The target was a hemerythrin domain-containing protein from Armatimonas: MFTWKTTCSFPEHWRGDLMIQLGARPAAGFDDPLRMLSDCHRRIEWFLGSLYNVDQVAGETLTPAERQALESALGYFATSGVVHTQDEDESLFPRLRSCADDHPCVHAVLETLERLDLDHQLAHEEHKVVERLIQTWLRDGMLTPDSRENLKLVLESLRERYRGHIELEDSVVFPLARTVLSATVIETVGKEMRQRHTSYLR

The starting design was a 75-residue minibinder: VKDFEDELYELEATDSKGNKYYATFFFFGDSLHVSLEKKGSGETRLAFVNDDDLKYPDGFEKAEEIIKELYKEMQ

Co-folded model of the target and the binder:
């Protein structure tokens, strides 16, 4: 929630070219694990977008800002990105699958869950290629033309994979999980996620 | 140590021509990360600022400032 003062701050009756609507939603915590997972998707999208932008605009030599963007994105995917995938693969999806016998709507998405699992495996391999190429770029200050082309192709593949993956999770799987999982099960998912995040911070 | 990856904010914006936008910002590490996306076209601009003085919650005014800058870049 934004807090306003009438001096030097954004006024309610903005007359510029852009009016910003108040009411930014608060951050999710482990007591709402499905929303926390969706919020993580927005961060993943941001960092993928930043990698794509650097790849599109960078010349032979990285600027300091481009270097920082690459380093930040690699750090994010090596830490928070891995934990996000583990939250889904190890805590959420198994519990959702276990409901299939009692919930026809869950049974109907079992094949989708298998595709999401495959996406996680394929994205993991694509991230390894991206990491290796970007680390070489940062270390050497340049990439060969063949490596730049390879990076472009893998980033395009990764971006398309995440787009379809996130859309299925945000619009189908997570709403379904919220409908069929009990409050106790959701609470347990949140506790496992908290433990995983705590291990990351140690 | 705070878990900064849990602090994400989403806003809607409308310009004087009626175009609608989604804006997102979050804090990760020592940086504020901002995006602005134009609805319909999907055109998106990204920015980040590495400034410890603007970490949550003191970064909200900076985030709005950056959103306005990204909007100008889209024009």
């Amino acid at each position: 929630m934004f807090t306003w003062k009438t001096t030097c701050s954004f006024p309610e009756h903005w007359r510029g070219d852009l009016m910003i609507q108040l009411g930014a939603r608060p951050a999710a915590g482990f007591d709402d694990p499905l929303r926390m997972l969706s919020d993580c998707h927005r961060r993943i999208e941001w960092f993928l977008g930043s990698l794509y932008n650097v790849d599109q605009v960078a010349g032979e030599t990285l600027t300091p800002a481009e270097r920082q963007a690459l380093e930040s994105a690699l750090g994010y995917f090596a830490t928070s990105g891995v934990v996000h995938t583990q939250d889904e693969d190890e805590s959420l999806f198994p519990r959702l699958r276990s409901c299939a016998d009692d919930h026809p709507c869950v049974h109907a998405v079992l094949e989708t869950l298998e595709r999401l699992d495959l996406d996680h495996q394929l994205a993991h391999e694509e991230h390894k290629v991206v990491e290796r190429l970007i680390q070489t770029w940062l270390r050497d200050g340049m990439l060969t033309p063949d490596s730049r082309e390879n990076l472009k192709l893998v980033l395009e593949s990764l971006r398309e994979r995440y787009r379809g993956h996130i859309e299925l999770e945000d619009s189908v799987v997570f709403p379904l999980a919220r409908t069929v999982l009990s409050a106790t099960v959701i609470e347990t998912v949140g506790k496992e996620m908290r433990q995983r995040h705590t291990s990351y911070l140690r | 140590v705070k878990d900064f990856e849990d602090e994400l904010y989403e806003l809607e914006a409308t310009d004087s021509k009626g175009n609608k936008y989604y804006a997102t910002f979050f804090f990760f590490g020592d940086s504020l990360h901002v995006s602005l996306e134009k609805k319909g076209s999907g055109e998106t601009r990204l920015a980040f600022v590495n400034d410890d003085d603007l970490k949550y919650p003191d970064g909200f005014e900076k985030a709005e400032e950056i959103i306005k800058e990204l909007y100008k870049e889209m024009q």

The site had two parts. Along an extended stretch of the target, D17 to Q21, the binder's first strand and the loop after it paired backbone to backbone. Beside this lay a helical face bearing target R42, R43, W46, F47 and Y76, covered by binder L8, F26, F28, H33, L46 and F48. All structures were predicted, and every binding outcome was computed from them rather than measured. Substitutions always refer to the binder.

## Variant 1

Predicted engagement of the target by the T24L/K68E variant intensified, and it became the current lead. On binder strand 2, T24 had made no steady contact, whereas leucine reached target R42. In the binder helix, K68 had rested against target W14, while glutamate formed a salt bridge with target R15. The pose shifted, and binder E61 also paired with R15. Charge complementarity and added packing were both plausible causes.

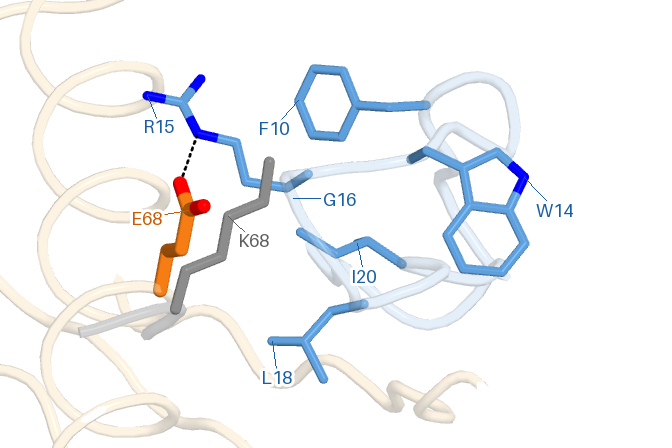
K68E is shown near target W14, R15 and L18, with the old side chain gray, the new one orange and target residues blue. Throughout, dashed lines are the polar contacts of just the one model drawn; some don't hold up in repeat predictions, and the text doesn't count them.

## Variant 2

Put simply, S16K/E61D was predicted to make the binder stick just as before, so the lead stayed. Binder loop residue S16 had hydrogen-bonded to target D17; lysine replaced those bonds with a salt bridge and packed against target W14. Binder D61 kept the salt bridge to target R15. One polar arrangement seemed to have been traded for an equivalent one.

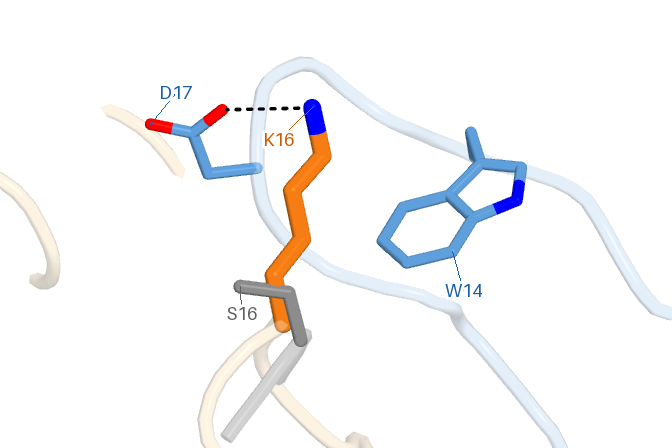
S16K is shown with target W14 and D17.

## Variant 3

Here H33I/Y71W lowered computed binding sharply and was dropped. On binder strand 3, H33 had lain against target W46 and F47, while Y71 in the binder helix had hydrogen-bonded to target D17 and touched L18. No reliable complex emerged, so the new contacts were unknown. Losing a flat ring at 33 or the hydroxyl at 71 could each have mattered.

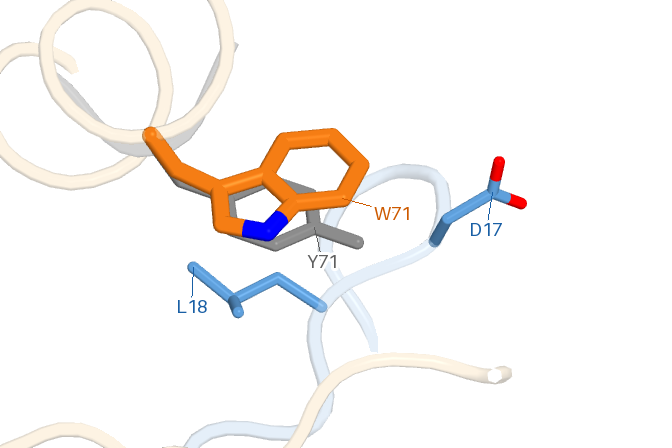
Y71W is shown with target D17 and L18.

## Variant 4

Modelled engagement by the V34I/E64S variant persisted unchanged, and the lead was retained. Binder position 34 bonded to target W46 through its backbone, which isoleucine did as well as valine. In the binder helix, S64 kept the hydrogen bond to target H13 but gave up the glutamate's packing on H13, R15 and I20. An acid therefore appeared dispensable at 64.

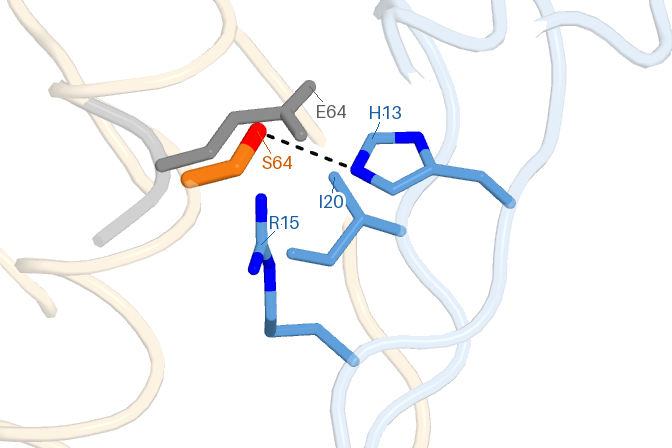
E64S is shown with target H13, R15 and I20.

## Variant 5

E10Y/F26H/E64R was predicted to make the binder stick far less tightly and was set aside. On binder strand 1, Y10 replaced a like-charge encounter with target D39 by a hydrogen bond, but its backbone partner moved from target A24 to R25 in a shifted pose. On binder strand 2, H26 hydrogen-bonded to target R43 but lost the phenylalanine's contact with W46. Binder R64 kept only target I20, perhaps repelled by R15. The new polar bonds apparently did not repay the lost packing.

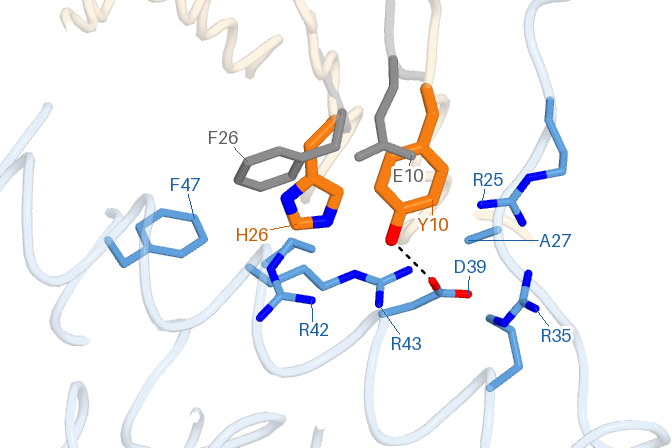
E10Y and F26H are shown with target R25, D39, R42, R43 and F47.

## Variant 6

Here L24T/N50D/E68K lowered predicted binding, leaving the lead in place. Binder T24 let go of target R42, and K68 only grazed target R15, whose salt bridges to binder positions 61 and 68 both vanished as the pose shifted. Binder position 50 merely brushed target Q68 before and after. This near-reversal of variant 1 supported the value of L24 and E68 together without separating them.

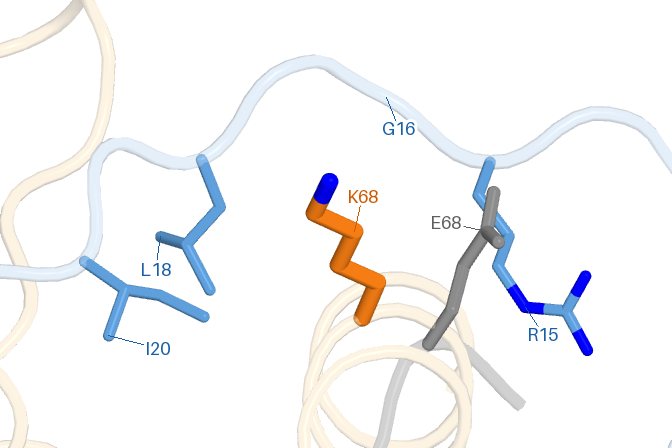
E68K is shown with target R15, L18 and I20.

## Variant 7

Computed engagement by the Y9W/H33F/E64V variant intensified, and it became the current lead, carrying L24 and E68 with it. On binder strand 1, Y9 had touched target R25, whereas tryptophan settled against L22. Binder F33 kept the histidine's contacts with target W46 and F47 and added S72. Binder V64 gave up the hydrogen bond to target H13 and packed on F10 and R15. All three placed nonpolar surface against hydrophobic target residues, a likely benefit, though none could be credited alone.

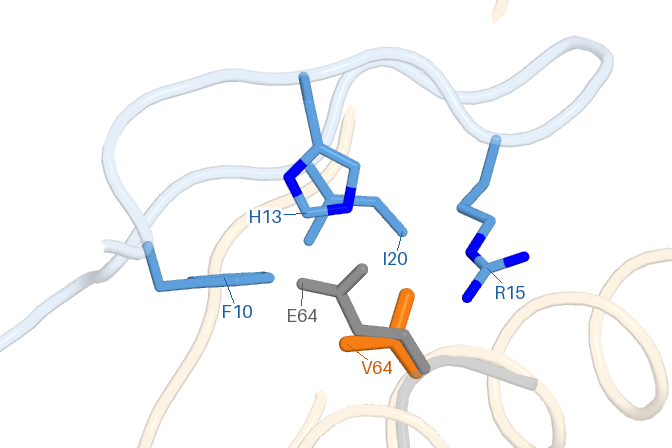
E64V is shown with target F10, H13, R15 and I20.

## Variant 8

Put simply, E12D/L24E/P57G was expected to make the binder stick much less tightly, and it was not kept. Binder D12 preserved the backbone pairing with target Q21 but no longer reached G23. Binder L24 had only skimmed target R42 and W46 in this lead; glutamate packed on R42 without forming a salt bridge. Helix position 57 made no steady contact either way, although nearby binder F60 lost target W4. Glycine may have loosened the helix, but the contacts hardly explained so large a drop.

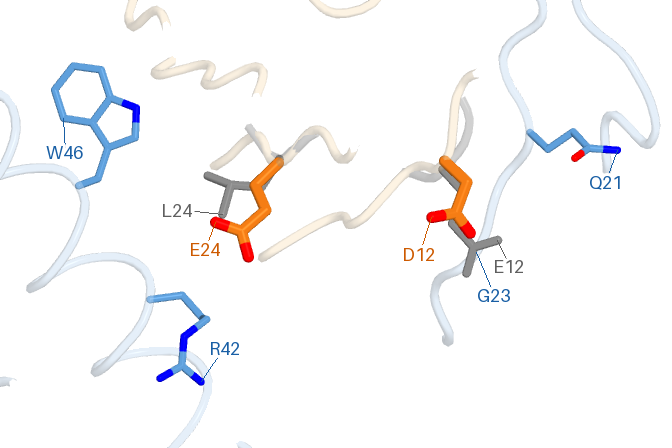
E12D and L24E are shown with target Q21, G23, R42 and W46.

## Variant 9

Here F25K/Y71D lowered modelled binding greatly, and the lead stood. On binder strand 2, F25 had only grazed target W4, and lysine made no steady contact. Binder D71 lost the tyrosine's hold on target D17 and L18. The pose shifted, and binder L11 and A13 left target I20. A short acid was probably a poor match for D17, and lysine at 25 may also have disturbed the binder's own packing.

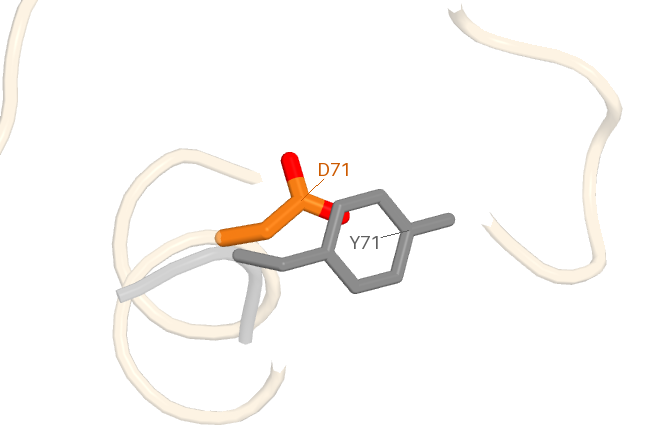
Y71D is shown with the old binder laid onto the new pose and no target residue close enough to draw.

## Variant 10

Predicted engagement by the L11M/F33A/F60Y variant waned, and it was discarded. On binder strand 1, M11 touched target I20 and L22 just as leucine had. Binder A33 kept target W46 but lost F47 and S72, which binder F48 picked up while losing A69. In the binder helix, Y60 touched target L22 instead of the phenylalanine's W4 and C8. The altered contacts at 33 and 60 were the likelier causes.

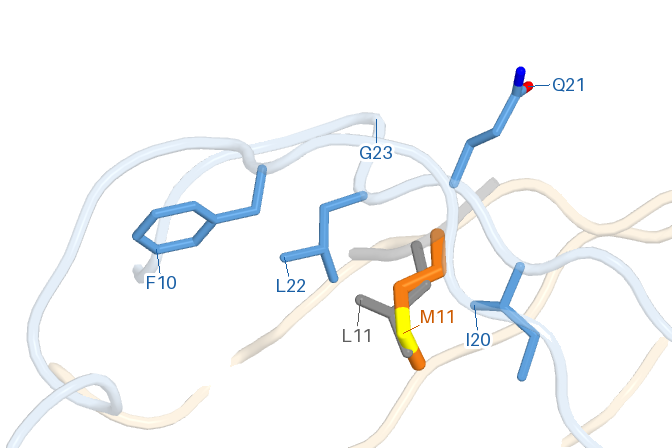
L11M is shown with target F10, I20 and L22.

## Variant 11

E7D/E61D was predicted to leave the binder sticking just as before, and the lead did not change. Binder loop position 7 stayed at the fringe, brushing target K5 and R43 instead of A27 and R43. Binder D61 this time barely reached target R15, which suggested that the salt bridge from 61 contributed little.

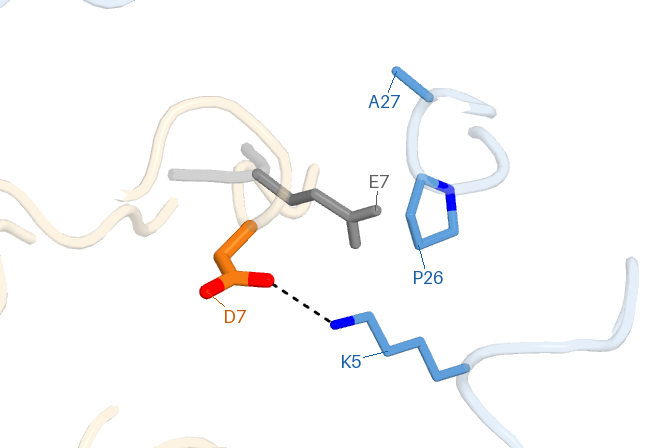
E7D is shown with target K5, P26 and A27.

## Variant 12

Here F4Y/A47P lowered computed binding and was not carried forward. Binder loop position 4 had no steady contact with either ring, and position 47 on strand 4 only skimmed target W46 before and after. However, binder L46 lost target S50, and binder F60 lost target W4. Proline lacks the backbone NH used in sheet pairing and may have distorted the strand.

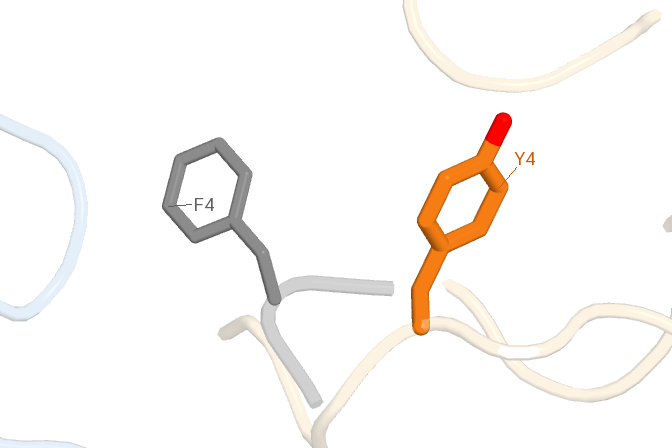
F4Y is shown with the old binder laid onto the new pose and no target residue close enough to draw.

## Variant 13

Modelled engagement by the F25L/F28L/F60M variant waned, so the lead remained. Binder L25 lost a faint contact with target W4. Farther along strand 2, L28 touched target F47 and Y76 instead of G75 and Y76. Binder M60 made none of the phenylalanine's contacts with target W4 and C8. The pose shifted, suggesting that the aliphatic side chains did not fill the same space as the three rings.

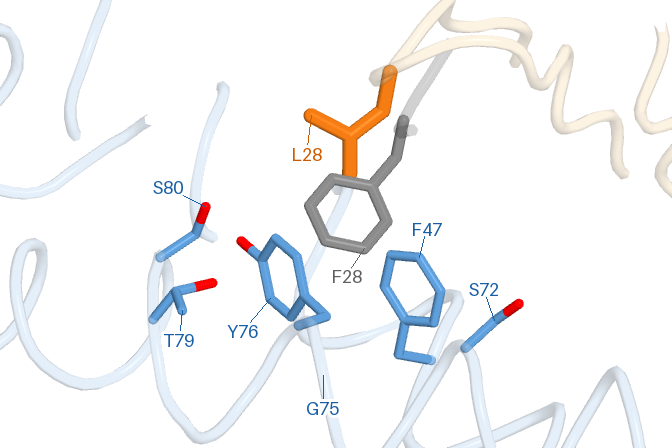
F28L is shown with target F47, G75 and Y76.

## Variant 14

Put simply, F28E/E65M/Y71T was predicted to make the binder stick far less tightly, and it was dropped. In a shifted pose, binder E28 left target G75 but gained a salt bridge to R43 and a hydrogen bond to S80. Binder helix position 65 stayed marginal to target R15. Binder T71 kept target L18 but lost D17, and binder Y21 lost L18. Again, new polar bonds apparently failed to make up for lost aromatic packing.

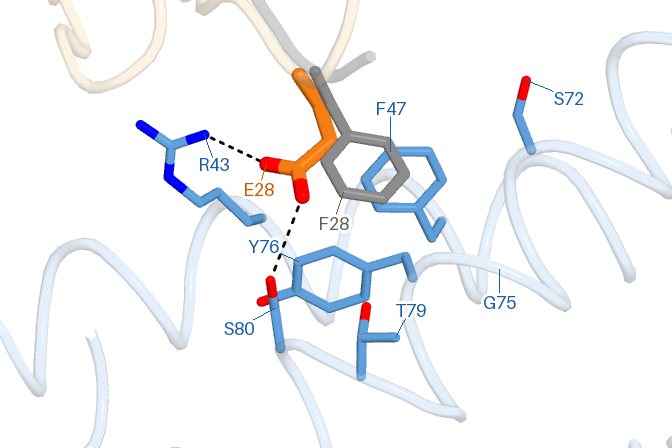
F28E is shown with target R43, F47, Y76 and S80.

## Variant 15

Here L46D/Y56K/E68N lowered predicted binding steeply and was set aside. On strand 4, binder L46 had covered target W46, G49 and S50, while in the helix Y56 had packed on target K5 and E68 on R15. No dependable pose was obtained. An acid against tryptophan, a lysine beside lysine and a neutralized partner for arginine were all plausible liabilities.

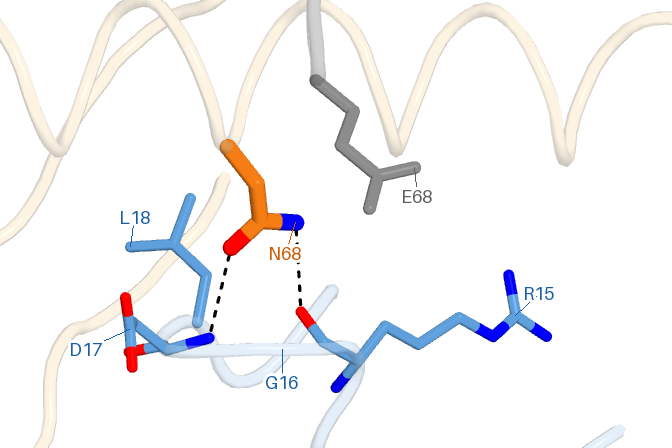
E68N is shown with target R15, D17 and L18.

## The resulting design

The best design overall was variant 7, carrying Y9W/T24L/H33F/E64V/K68E. It had a confidently modelled interface and far better predicted binding than the start.

Its sequence was: VKDFEDELWELEATDSKGNKYYALFFFFGDSLFVSLEKKGSGETRLAFVNDDDLKYPDGFEKAVEIIEELYKEMQ

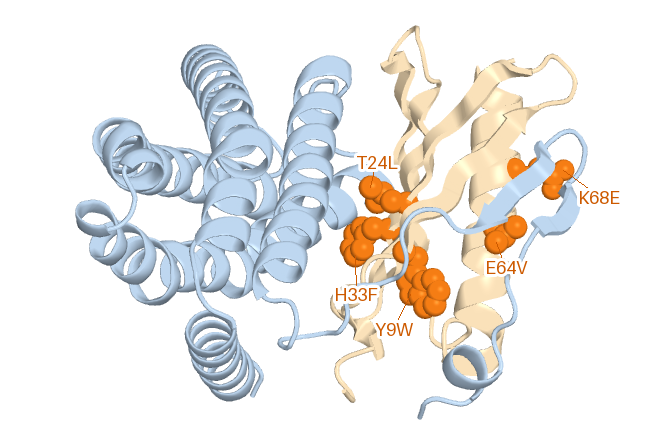
The whole final complex is shown with the target pale blue, the binder pale orange and side chains that differ from the start as orange spheres.

## What the predictions favored

On the helical face, the predictions favored aromatic and nonpolar cover: binder F26, F33, L46 and F48 around target W46, and binder F28 against target G75 and Y76. Along the target's extended stretch, they favored backbone pairing from binder positions 10, 12, 14 and 16, with hydrophobic W9, L11 and A13 over target I20 and L22.

In the binder helix, the preferred set was F60 against target W4 and C8, a small nonpolar V64 by target F10, acidic E68 near target R15, and Y71 on target D17 and L18. All three variants that replaced Y71 fell sharply in predicted binding, though each carried other substitutions. Binder positions 7, 16, 34 and 61 tolerated the changes tried.

The predictions disfavored variants that traded interface rings for smaller or charged side chains, put positive charge at binder 64 or 68 near target R15, or introduced proline into a strand or glycine into the helix. Because substitutions always came in groups, these preferences were inferred from combinations rather than shown for single residues.